The target is an Aspergillus protein containing a beta/gamma crystallin "Greek key" domain. The site spans strands, a short helical stretch and the loop between them, and the binder is a 118-residue nanobody.

Target sequence: MVKVSQLTPLAAVLSGLASAASAQIGFCTDVNFGGTCINFPIVSDTCVDFKGGLTLLYHEVSSVIVPAGFICELYHDYGCTSSSITLLQGRWKGLFSVPNGSGSTMNFNDLTASFSCSPI

Starting nanobody: EVQLQASGGGLVQPGGSLRLSCAASGINFSLNVMSWYRQAPGKQREVVATILIDGMTLYQDSVEGRFTISRDMAKNTVYLQMNSLKPEDTAVYFCNAYDVVRDNKEYWGQGTQVTVSS

Predicted starting complex, target first:
Amino acid sequence: MVKVSQLTPLAAVLSGLASAASAQIGFCTDVNFGGTCINFPIVSDTCVDFKGGLTLLYHEVSSVIVPAGFICELYHDYGCTSSSITLLQGRWKGLFSVPNGSGSTMNFNDLTASFSCSPI
Amino acid sequence: EVQLQASGGGLVQPGGSLRLSCAASGINFSLNVMSWYRQAPGKQREVVATILIDGMTLYQDSVEGRFTISRDMAKNTVYLQMNSLKPEDTAVYFCNAYDVVRDNKEYWGQGTQVTVSS
């Protein structure tokens, strides 16, 4: 009898842990998830500037994927300051007409310099 | 305290290879986006290769397929393997760390000169 131990539960646990540790926001430099795309691990309530190796995204983001369980805010200036938009979970094909929190919309295409995400 | 020390530059003939190393201290690699930049005489500093927190790599078009960025988490070291070198790769190469969590700051190493000449 092979005591493989039916360790399927163990493999499932490892898979679950990997899933939980991998929540990511997706950024693409062209609409409809075109151009250069990266996935960035979410660190809750932390402002991330598009500096250093992330400079390719500075004022270039045109589409965004916000993972389930998170809400993200995209800002025009470094340090999560100045004008911003709030993106609920979902696939945002473009940023030319996004809700601005006051009942209207605004164009945020190619305007993001920093972002932060919070769990909901 | 963050310190980055780049090394491995030198003179090489076209078609040759070099491996640059950037030894880091005071940095948690799981929280830093690591990059190699280069600056040729009279040119603006430009990003050449980036390795993201999750290990995804990005390359400037002119070096893709020839250069490989990598890291060794145990040694706190980032590498740039440069193959099929061309005279236009001649530059001072710098490593950069961007700490996206702790202080949202960039850190720079000293440059190492790479010269590709026949």
């Amino acid at each position: 009898m092979v005591k493989v131990s039916q360790l399927t539960p163990l493999a499932a646990v490892l898979s679950g842990l990997a899933s939980a540790a991998s929540a990511q926001i997706g950024f693409c430099t062209d609409v409809n998830f075109g151009g250069t795309c990266i996935n960035f691990p979410i660190v809750s309530d932390t402002c991330v500037d598009f500096k250093g190796g992330l400079t390719l995204l500075y004022h270039e983001v045109s589409s965004v994927i916000v993972p389930a369980g998170f809400i993200c805010e995209l800002y025009h200036d470094y340090g999560c300051t100045s004008s911003s938009i709030t993106l609920l979970q979902g696939r945002w094909k473009g940023l030319f007409s996004v809700p601005n929190g006051s009942g209207s919309t605004m164009n945020f295409n190619d305007l993001t310099a920093s972002f932060s995400c919070s769990p909901i | 305290e963050v310190q980055l020390q780049a090394s491995g530059g030198g003179l090489v003939q076209p078609g040759g290879s070099l491996r640059l190393s950037c030894a880091a201290s005071g940095i948690n690699f799981s929280l830093n986006v690591m990059s190699w930049y280069r600056q040729a005489p009279g040119k603006q500093r430009e990003v050449v290769a980036t390795i993201l927190i999750d290990g995804m790599t990005l390359y400037q078009d002119s070096v893709e397929g020839r250069f490989t960025i990598s890291r060794d988490m145990a040694k706190n070291t980032v590498y740039l393997q440069m193959n099929s070198l061309k005279p236009e790769d001649t530059a001072v190469y710098f490593c950069n760390a961007y700490d996206v969590v702790r202080d949202n700051k960039e850190y720079w190493g000293q440059g190492t000169q790479v010269t590709v000449s026949s």

On the target, the site runs roughly from T36 to L57, plus Q24. Numbering is sequential along each chain rather than by an antibody scheme. All structures and binding outcomes here are computed, and none has been checked by experiment. Each mutant is made from and compared with the current lead, initially the starting nanobody.

L58V shortens a CDR2 leucine that rests against target I38 and L56. Predicted binding is about the same, so the current lead stays. Valine reaches both partners, and binder T50 gains a hydrogen bond to the backbone of target G53. This hydrophobic patch seems to accept either aliphatic side chain.

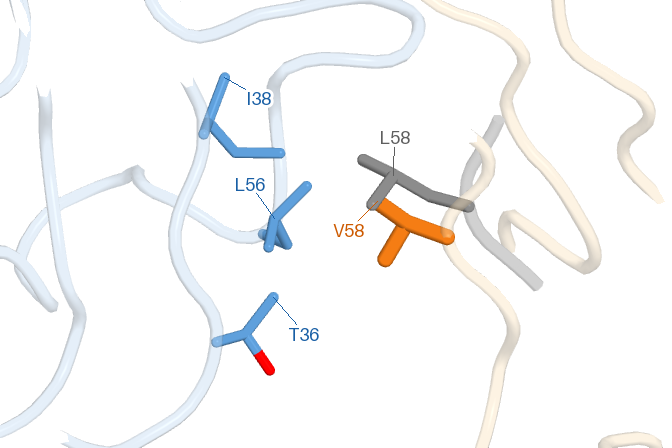
L58V beside target T36, I38 and L56, with the old side chain gray, the new one orange and target residues blue. Each close-up shows one of several predicted models, with close polar atoms joined by dashes; the text counts only contacts that most of the models share.

E106F replaces a CDR3 glutamate that lies against target K51 and G52 and hydrogen-bonds to the G52 backbone. It is predicted to impair binding severely. No reliable complex emerges, but a phenyl ring can neither make a glutamate's hydrogen bonds nor complement the lysine's charge, which may explain the loss.

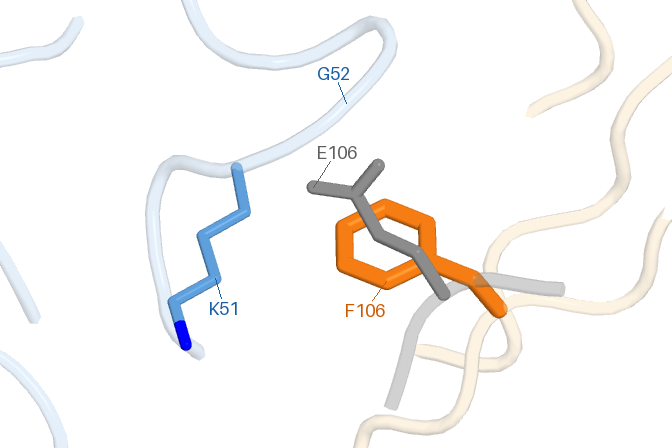
E106F with target K51 and G52.

In CDR2, L52W puts tryptophan in place of a leucine touching target I38. The prediction is for greatly impaired binding, with the nanobody's placement uncertain. The indole is probably too bulky for the space beside the target strand.

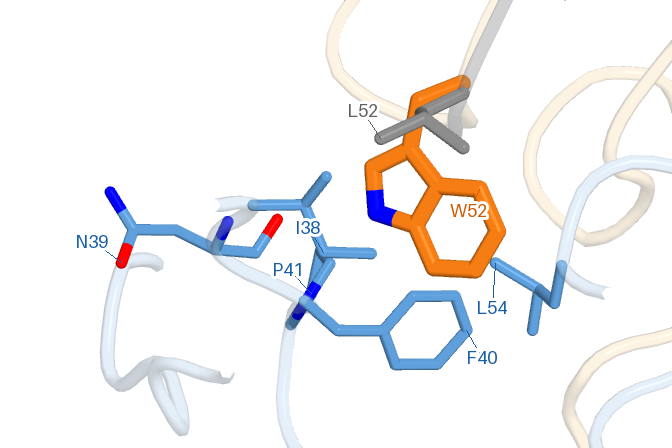
L52W laid onto the current lead's pose, with target I38, N39, F40, P41 and L54.

M56D exchanges another CDR2 neighbor of target I38 for a short, acidic residue. Predicted binding hardly moves, and the replacement is not kept. The aspartate makes no consistent contact, suggesting that the methionine's packing contributes little.

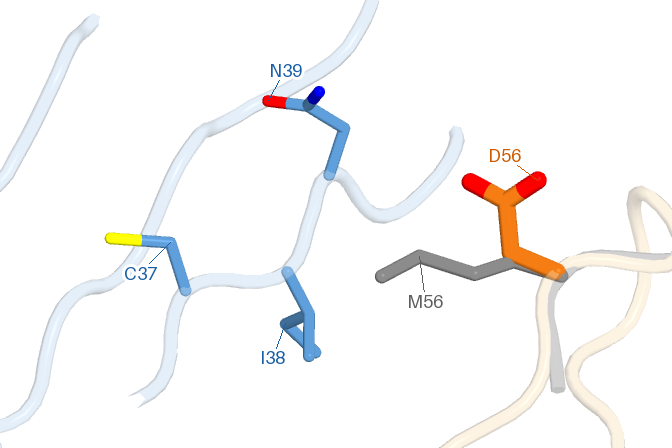
M56D with target C37, I38 and N39.

Binder S35, in CDR1, hydrogen-bonds to the backbone of target G53, and S35R makes it long and positively charged. This is predicted to impair binding sharply. There is no trustworthy pose to inspect, though arginine likely cannot fit where serine sits so close to the target's main chain.

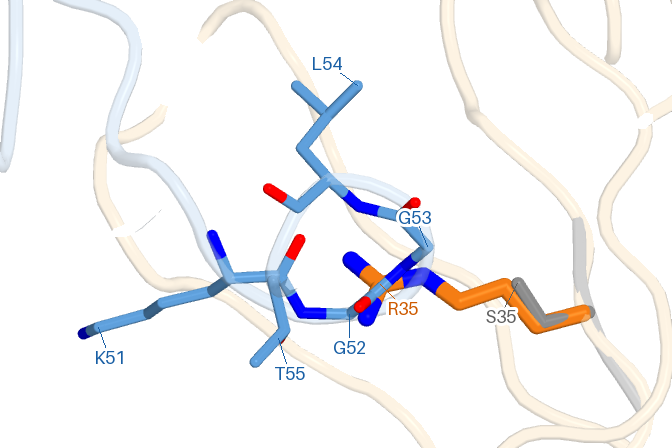
S35R superposed on the current lead's pose, with target K51 through T55.

Y98F+V101I alters CDR3, where Y98 contacts target D49, K51 and L54 and hydrogen-bonds to the D49 backbone, while V101 touches target V43. The pair leaves predicted binding essentially unchanged and is set aside. F98 lacks the hydrogen bond but keeps the packing and adds target G52, and I101 still meets target V43. Binder E106 also loses its hydrogen bond. The ring at 98 may matter more than its hydroxyl.

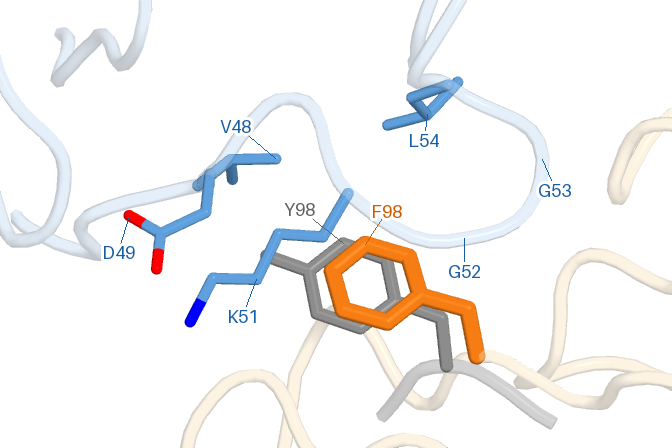
Y98F with target V48, D49 and K51 through L54.

D54N+N104D changes a CDR2 aspartate that only grazes target Q24 and N39, and a CDR3 asparagine that hydrogen-bonds to target D49. Predicted binding comes out level, so neither replacement is kept. N54 hydrogen-bonds to target Q24 and the N39 backbone and touches P41. D104 forms a salt bridge with target K51 but sits near the like-charged D49. Elsewhere, binder V47, T50 and M56 gain contacts while V100 and E106 lose some, so gains and costs plausibly cancel.

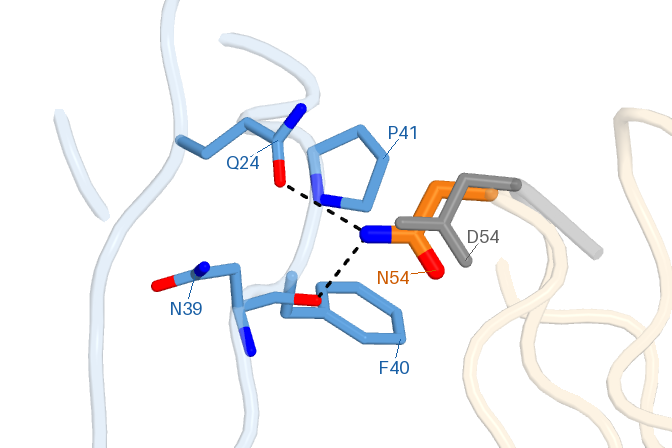
D54N with target Q24, N39, F40 and P41.

V33A trims a CDR1 valine nestled against target G53 and L54. Binding is predicted to be heavily impaired, and the mutant has no dependable bound arrangement. Removing two methyl groups probably leaves a gap in a close hydrophobic fit.

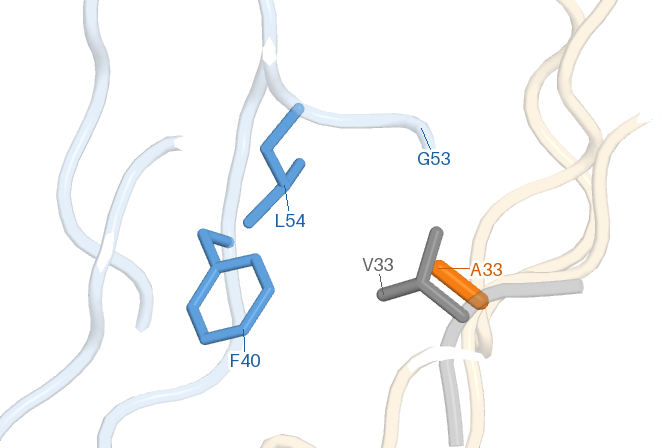
V33A with target F40, G53 and L54.

E106D keeps the charge but shortens the CDR3 glutamate that reaches target K51 and the G52 backbone. It is predicted to impair binding, and the pose becomes uncertain. Charge alone appears insufficient, and the glutamate's extra reach may be needed.

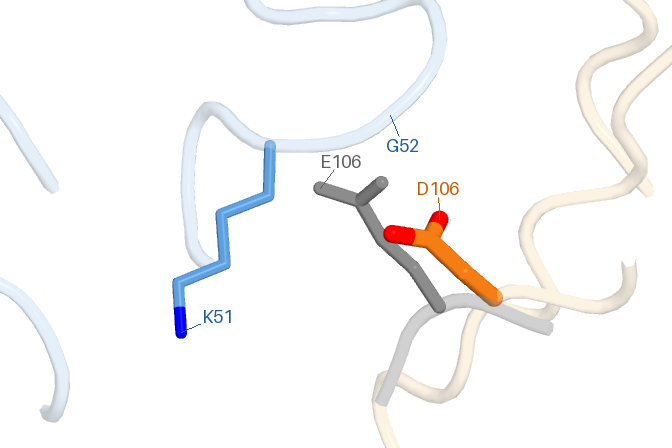
E106D with target K51 and G52.

T50Y installs a large aromatic residue where a CDR2 threonine meets target G53. A large impairment of binding is predicted, with no convincing docked structure. Glycine lets a partner approach very closely, which likely leaves no room for tyrosine.

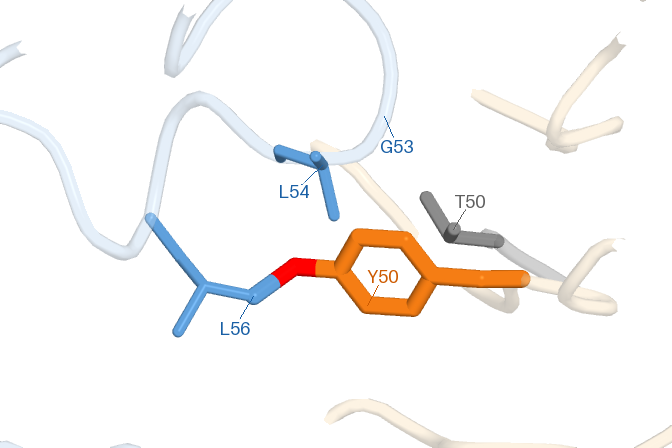
T50Y with target G53, L54 and L56.

N104T replaces the CDR3 asparagine that hydrogen-bonds to target D49. The predicted effect on binding is negligible, and the current lead stands. Threonine only brushes target C47 and D49, so that hydrogen bond looks dispensable.

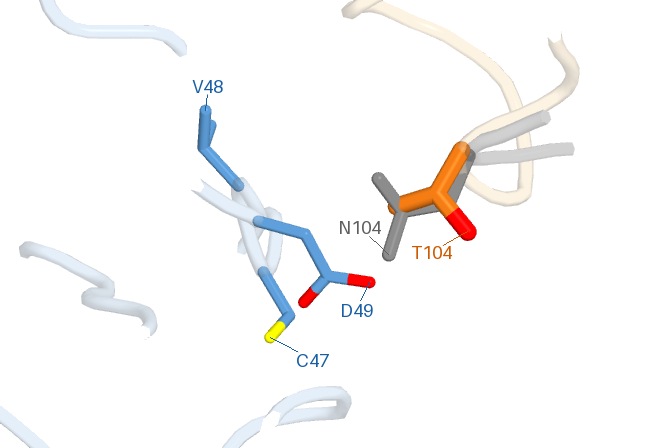
N104T with target C47, V48 and D49.

V33F enlarges the CDR1 valine that sits on target G53 and L54. This mutant is predicted to impair binding drastically and cannot be placed reliably. Taken with V33A, it suggests a space sized for valine, which alanine underfills and phenylalanine overfills.

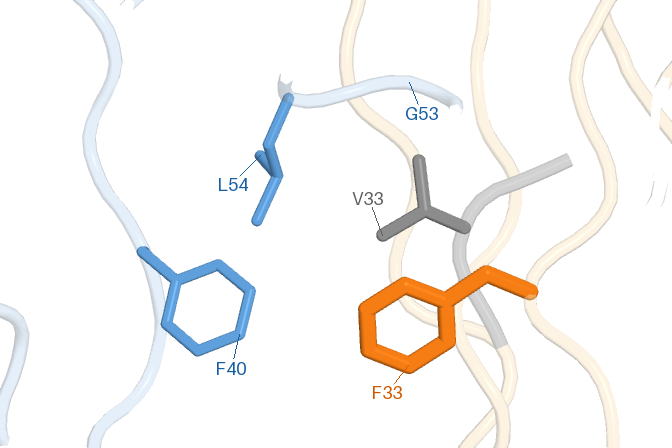
V33F with target F40, G53 and L54.

Y98S+N104P removes the CDR3 ring lying across target D49, K51 and L54, and swaps the asparagine bonded to target D49 for proline. Together they are predicted to impair binding severely, leaving no well-defined complex. Losing the ring's packing is a plausible cause, but proline could also distort the loop, and this mutant cannot separate the two.

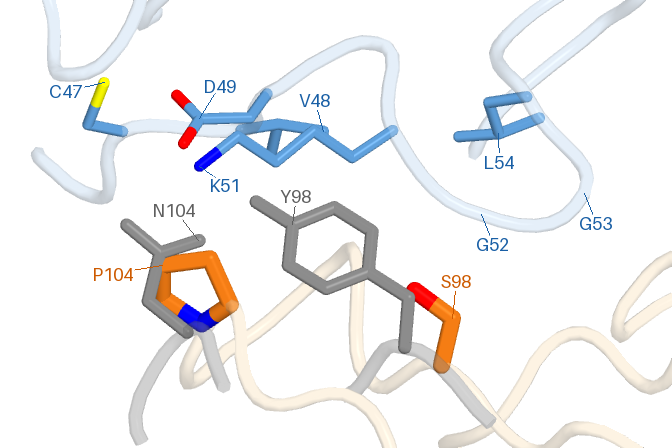
Y98S+N104P with target C47 through D49 and K51 through L54.

V100A trims a CDR3 valine in contact with target F40 and V48. It is predicted to improve binding greatly and becomes the current lead. Alanine only skims target F40, C47 and V48, but binder Y98 now reaches target G52, and binder V101 reaches target F40. The smaller residue may let its neighbors settle closer to the surface.

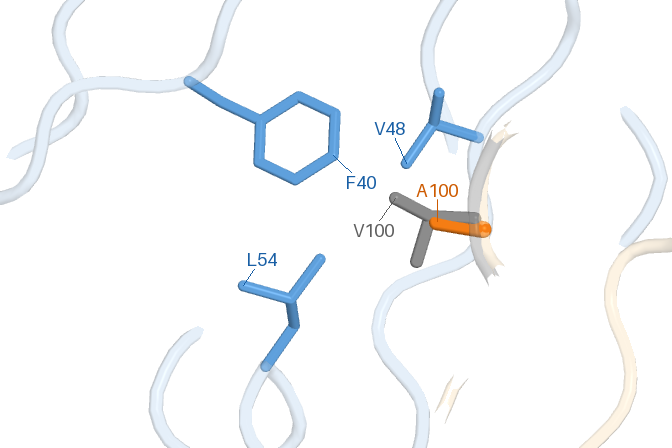
V100A with target F40, V48 and L54.

With V100A in place, D54S changes the CDR2 aspartate loosely touching target Q24 and N39. Binding is predicted to be impaired, so the replacement is dropped. Serine retains only a faint contact with target N39. It may be too short, although such a small contact change hardly explains the result.

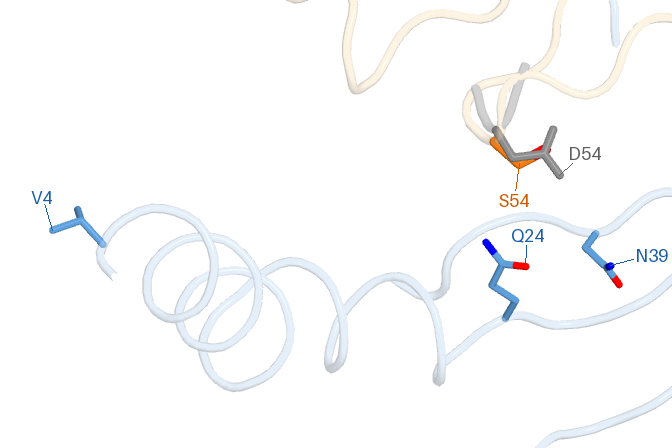
D54S with target V4, Q24 and N39.

D54L+M56D replaces that same aspartate along with the nearby methionine, which in the current lead touches target T8 and I38. The pair is predicted to improve binding, and both replacements are carried forward. The pose shifts, with binder L54 packing against target Q24, N39, F40 and P41 and binder D56 just brushing target I38 and N39. Binder N104 lets go of target D49, and binder E106 of target K51. The leucine's added packing is an appealing explanation, since M56D alone was neutral earlier, but D54L is never tested by itself.

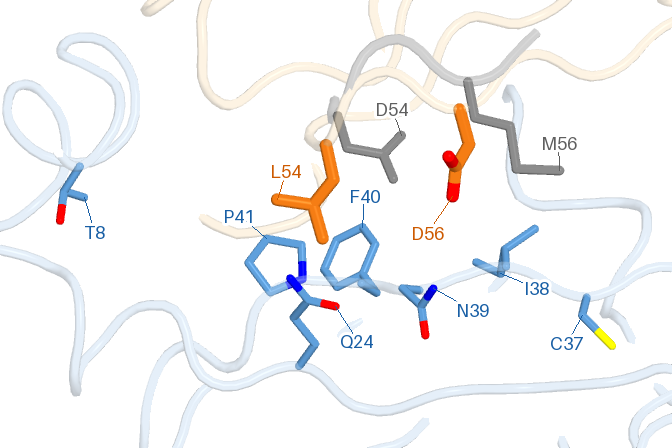
D54L+M56D with target T8, Q24 and C37 through P41.

I53Q puts a polar side chain in place of a CDR2 isoleucine resting on target F40 and P41. The prediction is for improved binding, making this the current lead. Glutamine keeps both partners, while binder L54 loses its contact with target F40. These contacts do not account for the gain.

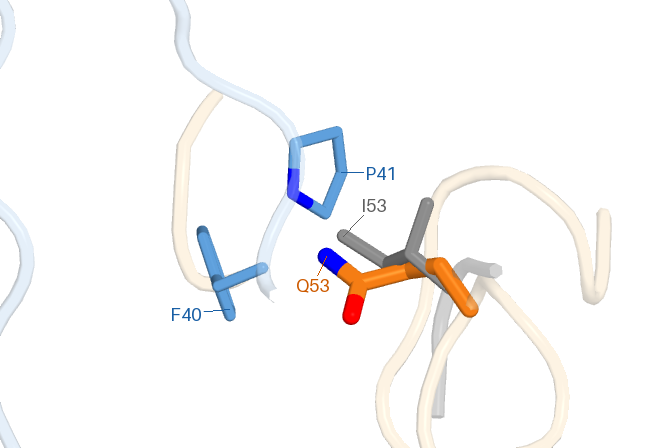
I53Q with target F40 and P41.

The best design overall is I53Q+D54L+M56D+V100A, which is predicted to improve binding greatly over the starting nanobody. Its interface is modelled with confidence, and in it binder D56 touches target I38 and hydrogen-bonds to the N39 backbone.

Final nanobody: EVQLQASGGGLVQPGGSLRLSCAASGINFSLNVMSWYRQAPGKQREVVATILQLGDTLYQDSVEGRFTISRDMAKNTVYLQMNSLKPEDTAVYFCNAYDAVRDNKEYWGQGTQVTVSS

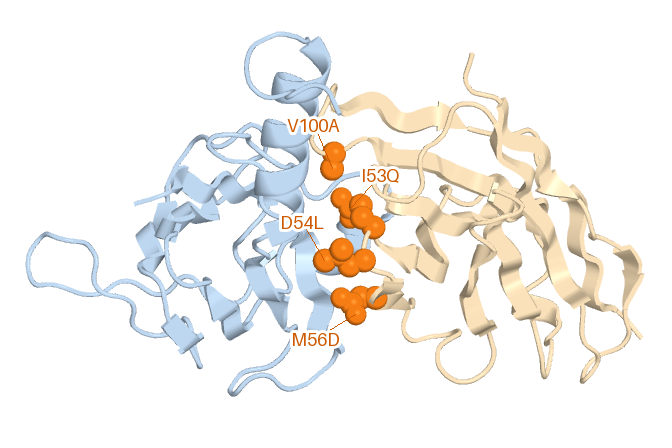
The whole final complex, with the target pale blue, the binder pale orange and the side chains that differ from the start as orange spheres.

For this target, the predictions favor a close fit around its G52, G53 and L54. On the binder, that means valine at 33, compact residues at 35 and 50, and framework Y37 hydrogen-bonding to the target backbone. They also favor glutamate at binder 106 and probably an aromatic ring at 98. Over target I38, binder 52 and 58 supply medium-sized aliphatic side chains, with valine tolerated at 58.

Near target F40 and P41, the favored binder residues are a small alanine at 100, glutamine at 53, and leucine at 54 together with aspartate at 56, while an aliphatic residue at 101 covers target V43. Binder 56 and 104 appear comparatively forgiving. The predictions argue against bulky replacements at binder 33, 35, 50 and 52, against shrinking 33, against serine at 54, and against shortening the glutamate at 106 or making it aromatic.